A helical minibinder against a MarR family regulator from Planktomarina

The surface this binder covered, on a MarR family transcriptional regulator from Planktomarina, combined a helical face bearing small and acidic side chains with a nearby arginine-rich loop. The binder was a 74-residue design with two helices lying against that surface. All structures and binding outcomes here came from computation, and none was measured.

The target sequence was: MTKIPEHHPSPDLEGLIGYNLKRAYVTVSDDFRRALKHDNLSPRLFSALALVKAHPGLSQSALARQLGIERSGIVAMIDELEGRGYVIRKPVPQDRRRQALQLTPAGEEAYKIALGKVQAHEARLLGGLDAGQRDALISILQKIRYQKT

The starting binder was: DREEIRRFLLREMGDLLKKMDELADLIEEVEARIKSGGGTEEDRRRLREYDRRWKAVEKADMAVLREYRALVAQ

Folding the sequences together gives this model.
């Protein structure tokens, strides 16, 4: 019986940037999830904490747009984070009808711990890249991310 | 089944959030006119109506959220 080669699925696919990005993301995402297993934080949940910390007063809808998810997804996510005691909703001082997302002290601490683990995971996973290569990779990925389509 | 109800409640809350977004835009527009000194009595009447709708949507959202939380706690 012939086994499919593990590292050579298709020469045509191997030449595509999109294919390689997907395969690289799988590796990075899997290691990320292992690094945060005991924190029970997915990449998306971690990103939500980071965005709320960076932008005090962010609305749920604004967070959904930043994460690229639908409103039904963000309400589930925020309910989960509230249930863990990481996020609260606060009335905006000049408009009590509007509610803004804010990290609690527990959410701040959980984010700080998780960020340290994420940084360590990337340092470990990408240790074969020097600082110049890492900077160039980030720059290239950001150019792709901000491309108008 | 439970998963269908869960998805339905999440969709309901998503729709209510959309309504709150739309009301927030309307309120912001009217408030800007009033603060600039260009506000009319019609603008103030509209603001009162938008506030009533906001409270109704918020109350509905909290009711759906209670159902959702009760469901996922089981």

Each trial altered the best design up to that point, the current lead, and was judged against it. The substitutions were all in the binder.

Trial 1. We began with lysine 18 to glutamine, alanine 24 to glutamate and arginine 69 to tyrosine. Lys18 had rested against the target's Arg71, the Ala24 backbone had hydrogen-bonded to its Arg98, and Arg69 had formed salt bridges with its Asp79 and Glu82. Predicted binding under these substitutions was severely impaired, and the variant could not be placed reliably on the target. Removing a positive charge from beside an acidic patch may have contributed, but the three effects could not be separated.

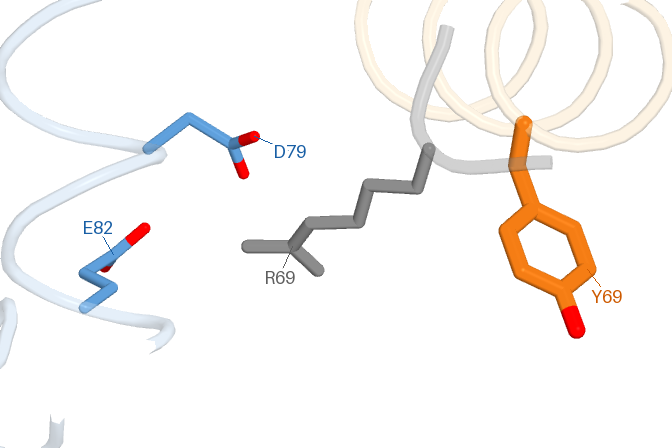
Arginine 69 to tyrosine near the target's Asp79 and Glu82, with the variant laid onto the earlier pose, the old side chain gray, the new one orange and target residues blue. In every panel, a dashed line is a polar contact in that particular model; only those that persist from model to model count as bonds in the text.

Trial 2. Next came lysine 18 to aspartate alone, at the position touching the target's Arg71. The variant's modelled binding underperformed the current lead, and its placement was uncertain. One might have expected an acid to pair with that arginine, but there was no dependable structure to show why it did not help.

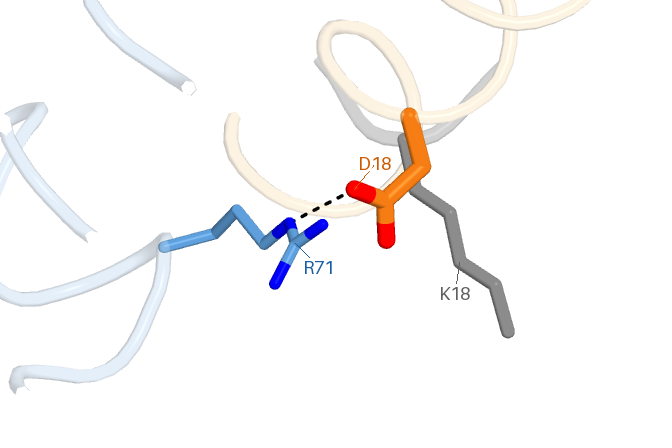
Lysine 18 to aspartate, with the target's Arg71.

Trial 3. Arginine 11 to glutamate reversed a charge on the first helix, where the arginine had only grazed the target's Ser72. With it introduced, predicted affinity held steady. The glutamate grazed the same serine, suggesting a position too peripheral for charge to matter much. The starting design remained the current lead.

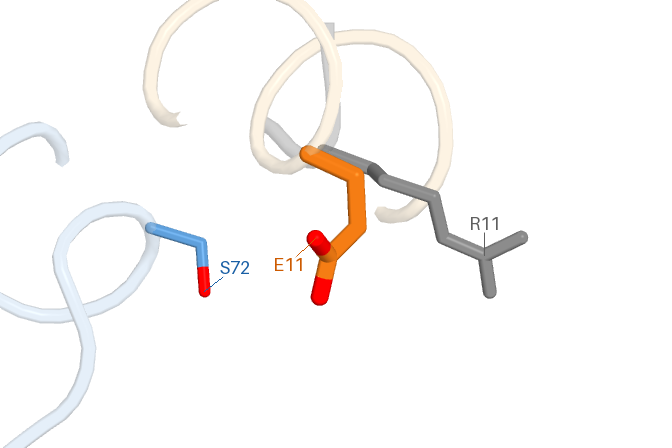
Arginine 11 to glutamate, with the target's Ser72.

Trial 4. This trial combined alanine 24 to serine, isoleucine 27 to methionine and aspartate 51 to serine. All faced the target's loop: Ala24 bonded to Arg98, Ile27 lay against Arg97, and Asp51 paired with Arg97's charge. Computed binding was greatly impaired, and no trustworthy arrangement emerged. Disturbing the surroundings of Arg97 from both helices at once was a plausible cause, though no single substitution could be blamed.

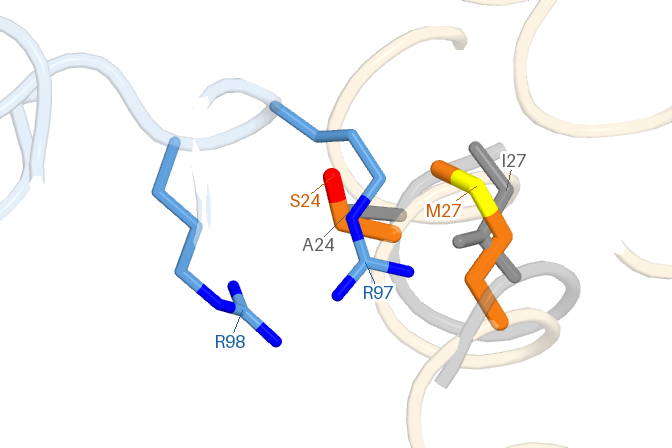
Alanine 24 to serine and isoleucine 27 to methionine, with the target's Arg97 and Arg98.

Trial 5. Valine 72 to lysine changed a second-helix residue that had made no lasting contact with the target. This variant outperformed the current lead in predicted binding and took its place. Lys72 formed a salt bridge with the target's Asp79, probably because a long, positive side chain could reach an acidic patch that valine could not. Elsewhere, the binder's Leu17 gained contact with the target's Gln60, and its Glu28 came near the like-charged Asp95 of the target.

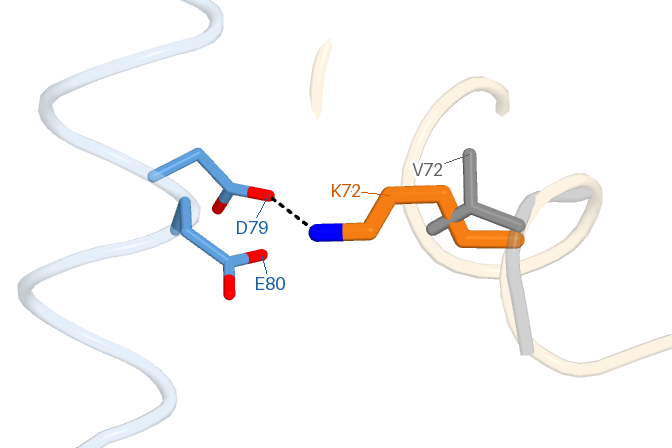
Valine 72 to lysine, with the target's Asp79 and Glu80.

Trial 6. Valine 30 to isoleucine slightly enlarged a first-helix residue that stood clear of the target. Predicted affinity rose, and the substitution was carried forward alongside Lys72. The isoleucine stood clear too, so contacts did not explain the gain. Better packing within the binder was one possibility.

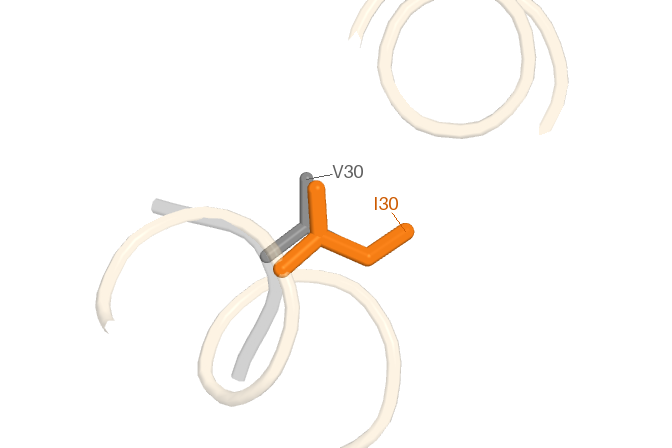
Valine 30 to isoleucine, with no target residue close enough to be drawn.

Trial 7. Here we had glycine 14 to isoleucine, glutamate 28 to aspartate and glutamate 31 to alanine. Gly14 had brushed the target's Arg71, Ser72 and Val75. Glu28 had paired with the target's Arg98, near Asp95, and Glu31 with its Arg97. Binding was predicted to be badly impaired, and the complex could not be modelled with confidence. Crowding where the glycine had been, a shorter reach at 28 and the missing charge at 31 were all candidate explanations.

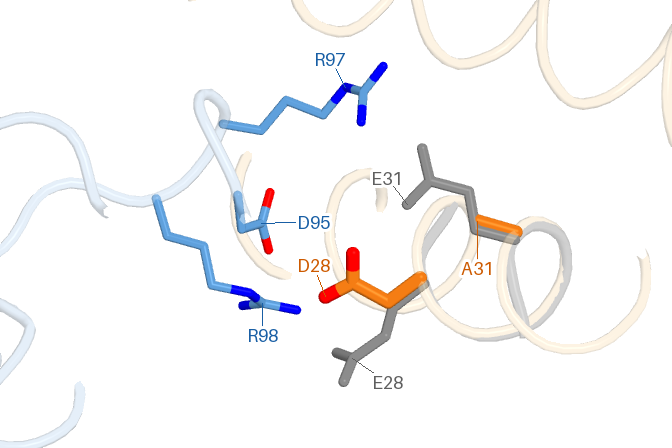
Glutamate 28 to aspartate and glutamate 31 to alanine, laid onto the earlier pose, with the target's Asp95, Arg97 and Arg98.

Trial 8. Alanine 24 to glycine removed a methyl group from a residue that both touched the target's Arg98 and hydrogen-bonded to it through the backbone. The variant's computed binding underperformed the current lead. The hydrogen bond survived, but the packing went, as did the salt bridge from the binder's Asp25 to Arg98. Glu28 also no longer sat near the target's Asp95. The methyl may have helped seat the arginine, and glycine also tends to loosen a helix.

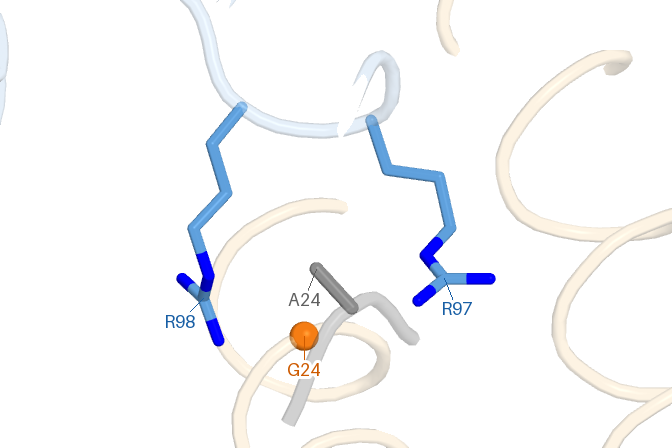
Alanine 24 to glycine, with the target's Arg97 and Arg98.

Trial 9. Lysine 18 to phenylalanine put an aromatic ring where the lysine had leaned on the target's Arg71. With it introduced, predicted affinity fell sharply. The ring touched the target's Ser61, Ala64 and Arg71, and the binder's Asp15 gained a salt bridge to Arg71, but the binder's Leu17 lost its contact with that arginine. The bulk seemed to have rearranged this corner, a reminder that added contacts need not mean a better fit.

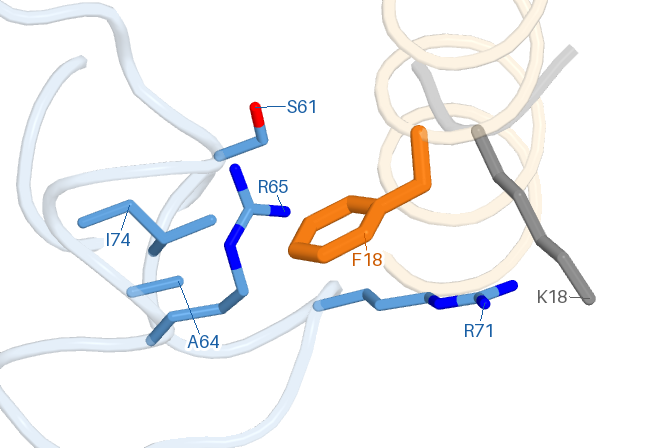
Lysine 18 to phenylalanine, with the target's Ser61, Ala64, Arg65, Arg71 and Ile74.

Trial 10. This trial brought together lysine 18 to arginine, glutamate 28 to aspartate and arginine 69 to isoleucine. Lys18 had met the target's Arg71 and Glu28 its Arg98, while Arg69 had bridged to its Asp79 and Glu82, close to its Arg89. Modelled binding was heavily impaired, with no reliable placement. As in trial 1, losing Arg69 was a reasonable suspect, but both trials also changed position 18 and another residue.

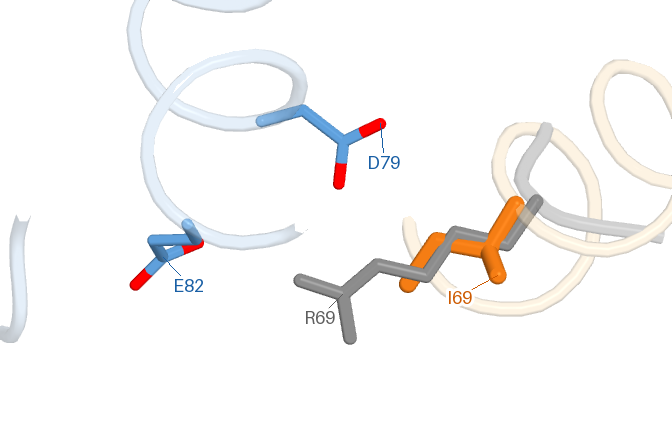
Arginine 69 to isoleucine, laid onto the earlier pose, with the target's Asp79 and Glu82.

Trial 11. The substitutions were aspartate 25 to isoleucine, isoleucine 27 to leucine and glutamate 28 to lysine. Both acids had paired with the target's Arg98, and Ile27 had lain against its Arg97. The variant was predicted to underperform the current lead. Leu27 touched the target's Arg96 and Arg97, but Ile25 and Lys28 made no persistent contact, and the binder's Ala24 lost its hydrogen bond to Arg98. Leaving that arginine without acidic partners probably accounted for some of the decline.

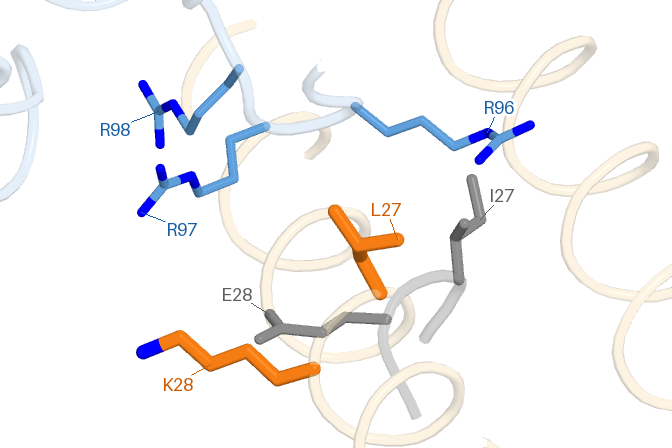
Isoleucine 27 to leucine and glutamate 28 to lysine, with the target's Arg96, Arg97 and Arg98.

Trial 12. Glutamate 31 to phenylalanine replaced a salt-bridge partner of the target's Arg97. Predicted affinity fell steeply. Aromatic rings can stack on arginine, but this one found no stable contact with the target. Because the substitution came alone, it gave good grounds to infer that the charge pair mattered, in keeping with the alanine variant in trial 7.

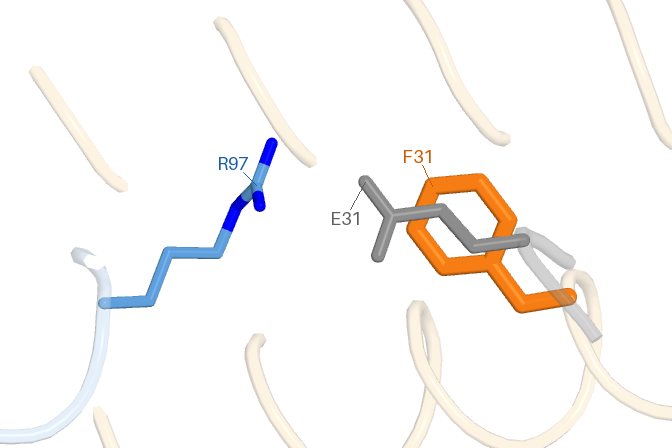
Glutamate 31 to phenylalanine, with the target's Arg97.

Trial 13. We then had aspartate 25 to lysine, isoleucine 27 to aspartate and tryptophan 54 to tyrosine. Asp25 had paired with the target's Arg98, while Ile27 and Trp54 had both pressed against its Arg97. Computed binding under this set was strongly impaired. Lys25 and Asp27 held no contact with the target, and Tyr54 merely skimmed Arg98. The combination apparently stripped away both a charge pair and the nonpolar support for Arg97.

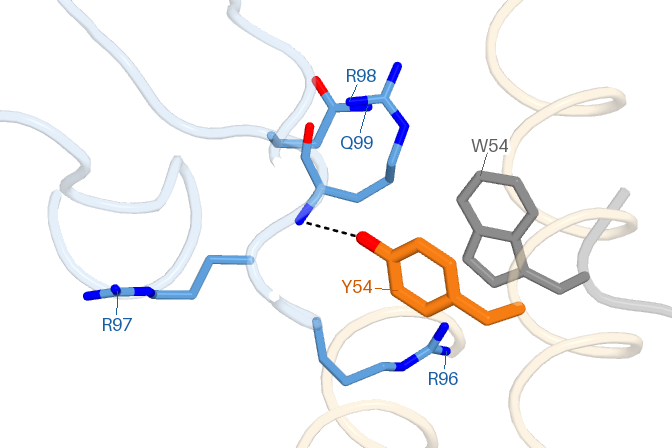
Tryptophan 54 to tyrosine, with the target's Arg96, Arg97, Arg98 and Gln99.

Trial 14. Tryptophan 54 to asparagine changed only the large ring lying against the target's Arg97. In predicted binding, the variant underperformed the current lead. Asn54 still touched Arg97, but a small amide probably could not match the broad, electron-rich face that tryptophan offers an arginine.

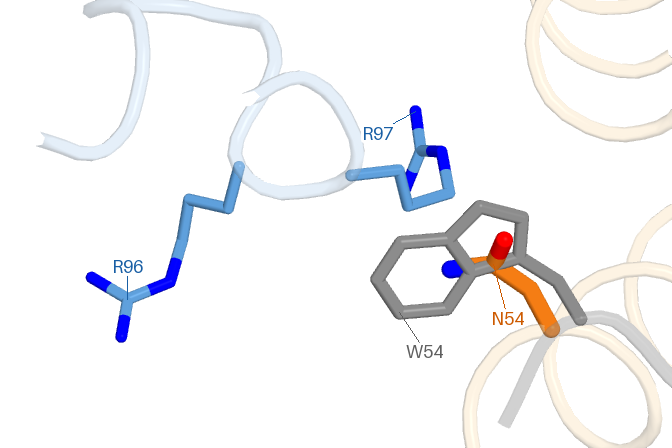
Tryptophan 54 to asparagine, with the target's Arg96 and Arg97.

Trial 15. Glutamate 28 to tyrosine removed an acid that had paired with the target's Arg98 while sitting near its Asp95. Modelled affinity held roughly steady, and the current lead stayed. Tyr28 only brushed those residues, and the binder's Ala24 lost its hydrogen bond to Arg98. Relief from repulsion by Asp95 may have offset the lost attractions, and neither this salt bridge nor that hydrogen bond looked indispensable.

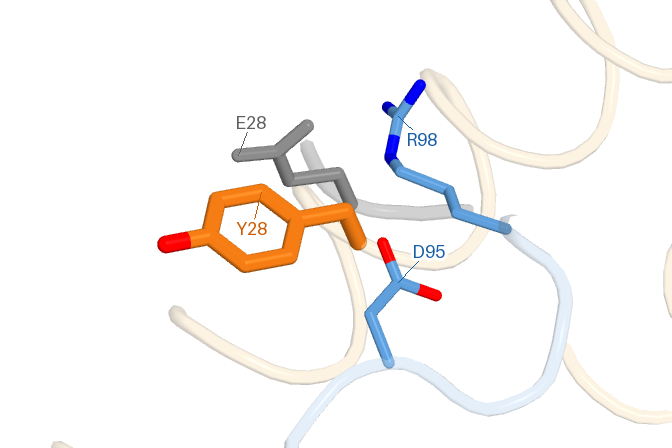
Glutamate 28 to tyrosine, with the target's Asp95 and Arg98.

Trial 16. This trial joined methionine 13 to leucine, lysine 18 to glycine and glutamate 41 to glycine. Met13 had rested on the target's Val75 and Lys18 on its Arg71, while Glu41 had made no regular contact. Predicted binding was improved, and the variant became the current lead. Leu13 kept the Val75 contact, Gly18 scarcely reached Arg71, and Gly41 remained off the interface. Leucine may have fitted the valine better, or glycine may have given Arg71 room, but no trial isolated any of the three.

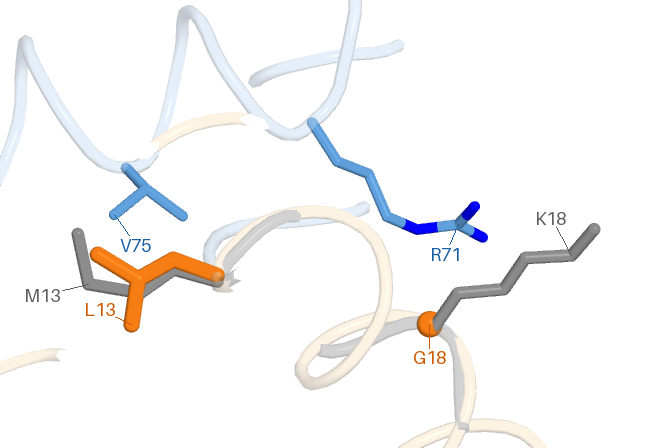
Methionine 13 to leucine and lysine 18 to glycine, with the target's Arg71 and Val75.

Trial 17. Isoleucine 27 to valine trimmed a side chain in contact with the target's Arg97. The variant's predicted binding paralleled the current lead, which was retained. Val27 still lay against Arg97, suggesting that a slightly smaller branched, nonpolar residue could do the same job.

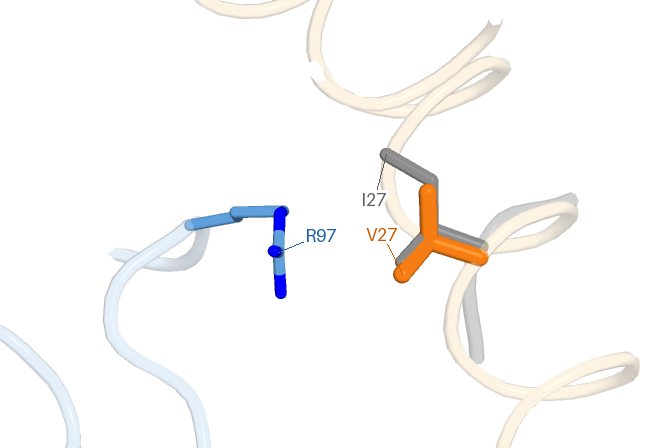
Isoleucine 27 to valine, with the target's Arg97.

The best design overall came from trial 16 and carried Leu13, Gly18, Ile30, Gly41 and Lys72. It was predicted to bind far better than the starting design, with a confidently modelled interface.

Its sequence was: DREEIRRFLLRELGDLLGKMDELADLIEEIEARIKSGGGTGEDRRRLREYDRRWKAVEKADMAVLREYRALKAQ

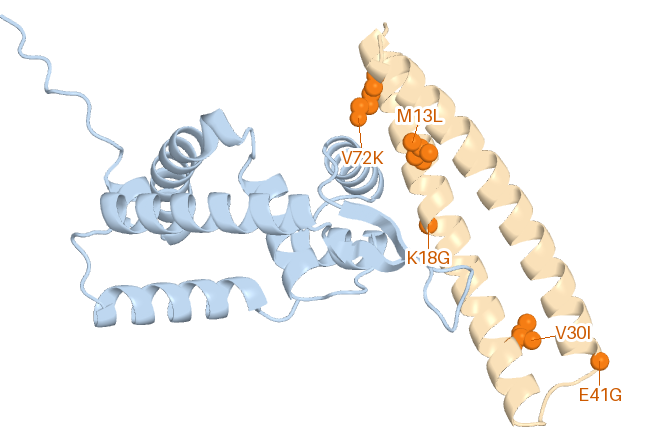
The whole final complex, with the target pale blue, the binder pale orange and the side chains that differ from the start as orange spheres.

So what did this target want from a binder? At its loop, the predictions favored surrounding Arg97 with the binder's acidic Glu31 and Asp51, the broad ring of Trp54, and isoleucine or valine at 27. Single substitutions supported the roles of Glu31 and Trp54 most directly. For the target's Arg98, they favored the binder's small Ala24 and acidic Asp25, while position 28 tolerated tyrosine.

At the target's acidic patch of Asp79, Glu80 and Glu82, the predictions favored long, positive side chains at binder positions 69 and 72, with firmer evidence for 72. Along the helical face, the binder's Leu10, Leu13 and Leu17 covered the target's Ala76, Val75, Gln60 and Arg71. The binder's Asp21 hydrogen-bonded to the target's Ser61, and its Tyr68 lay against the target's Asp79. Of these supporting positions, only 13 was varied.

The predictions also favored keeping Ile30, away from the interface, and accommodated glycine at 18. They argued against phenylalanine or aspartate at 18, glycine at 24, a small polar residue at 54, and giving up the acid at 31.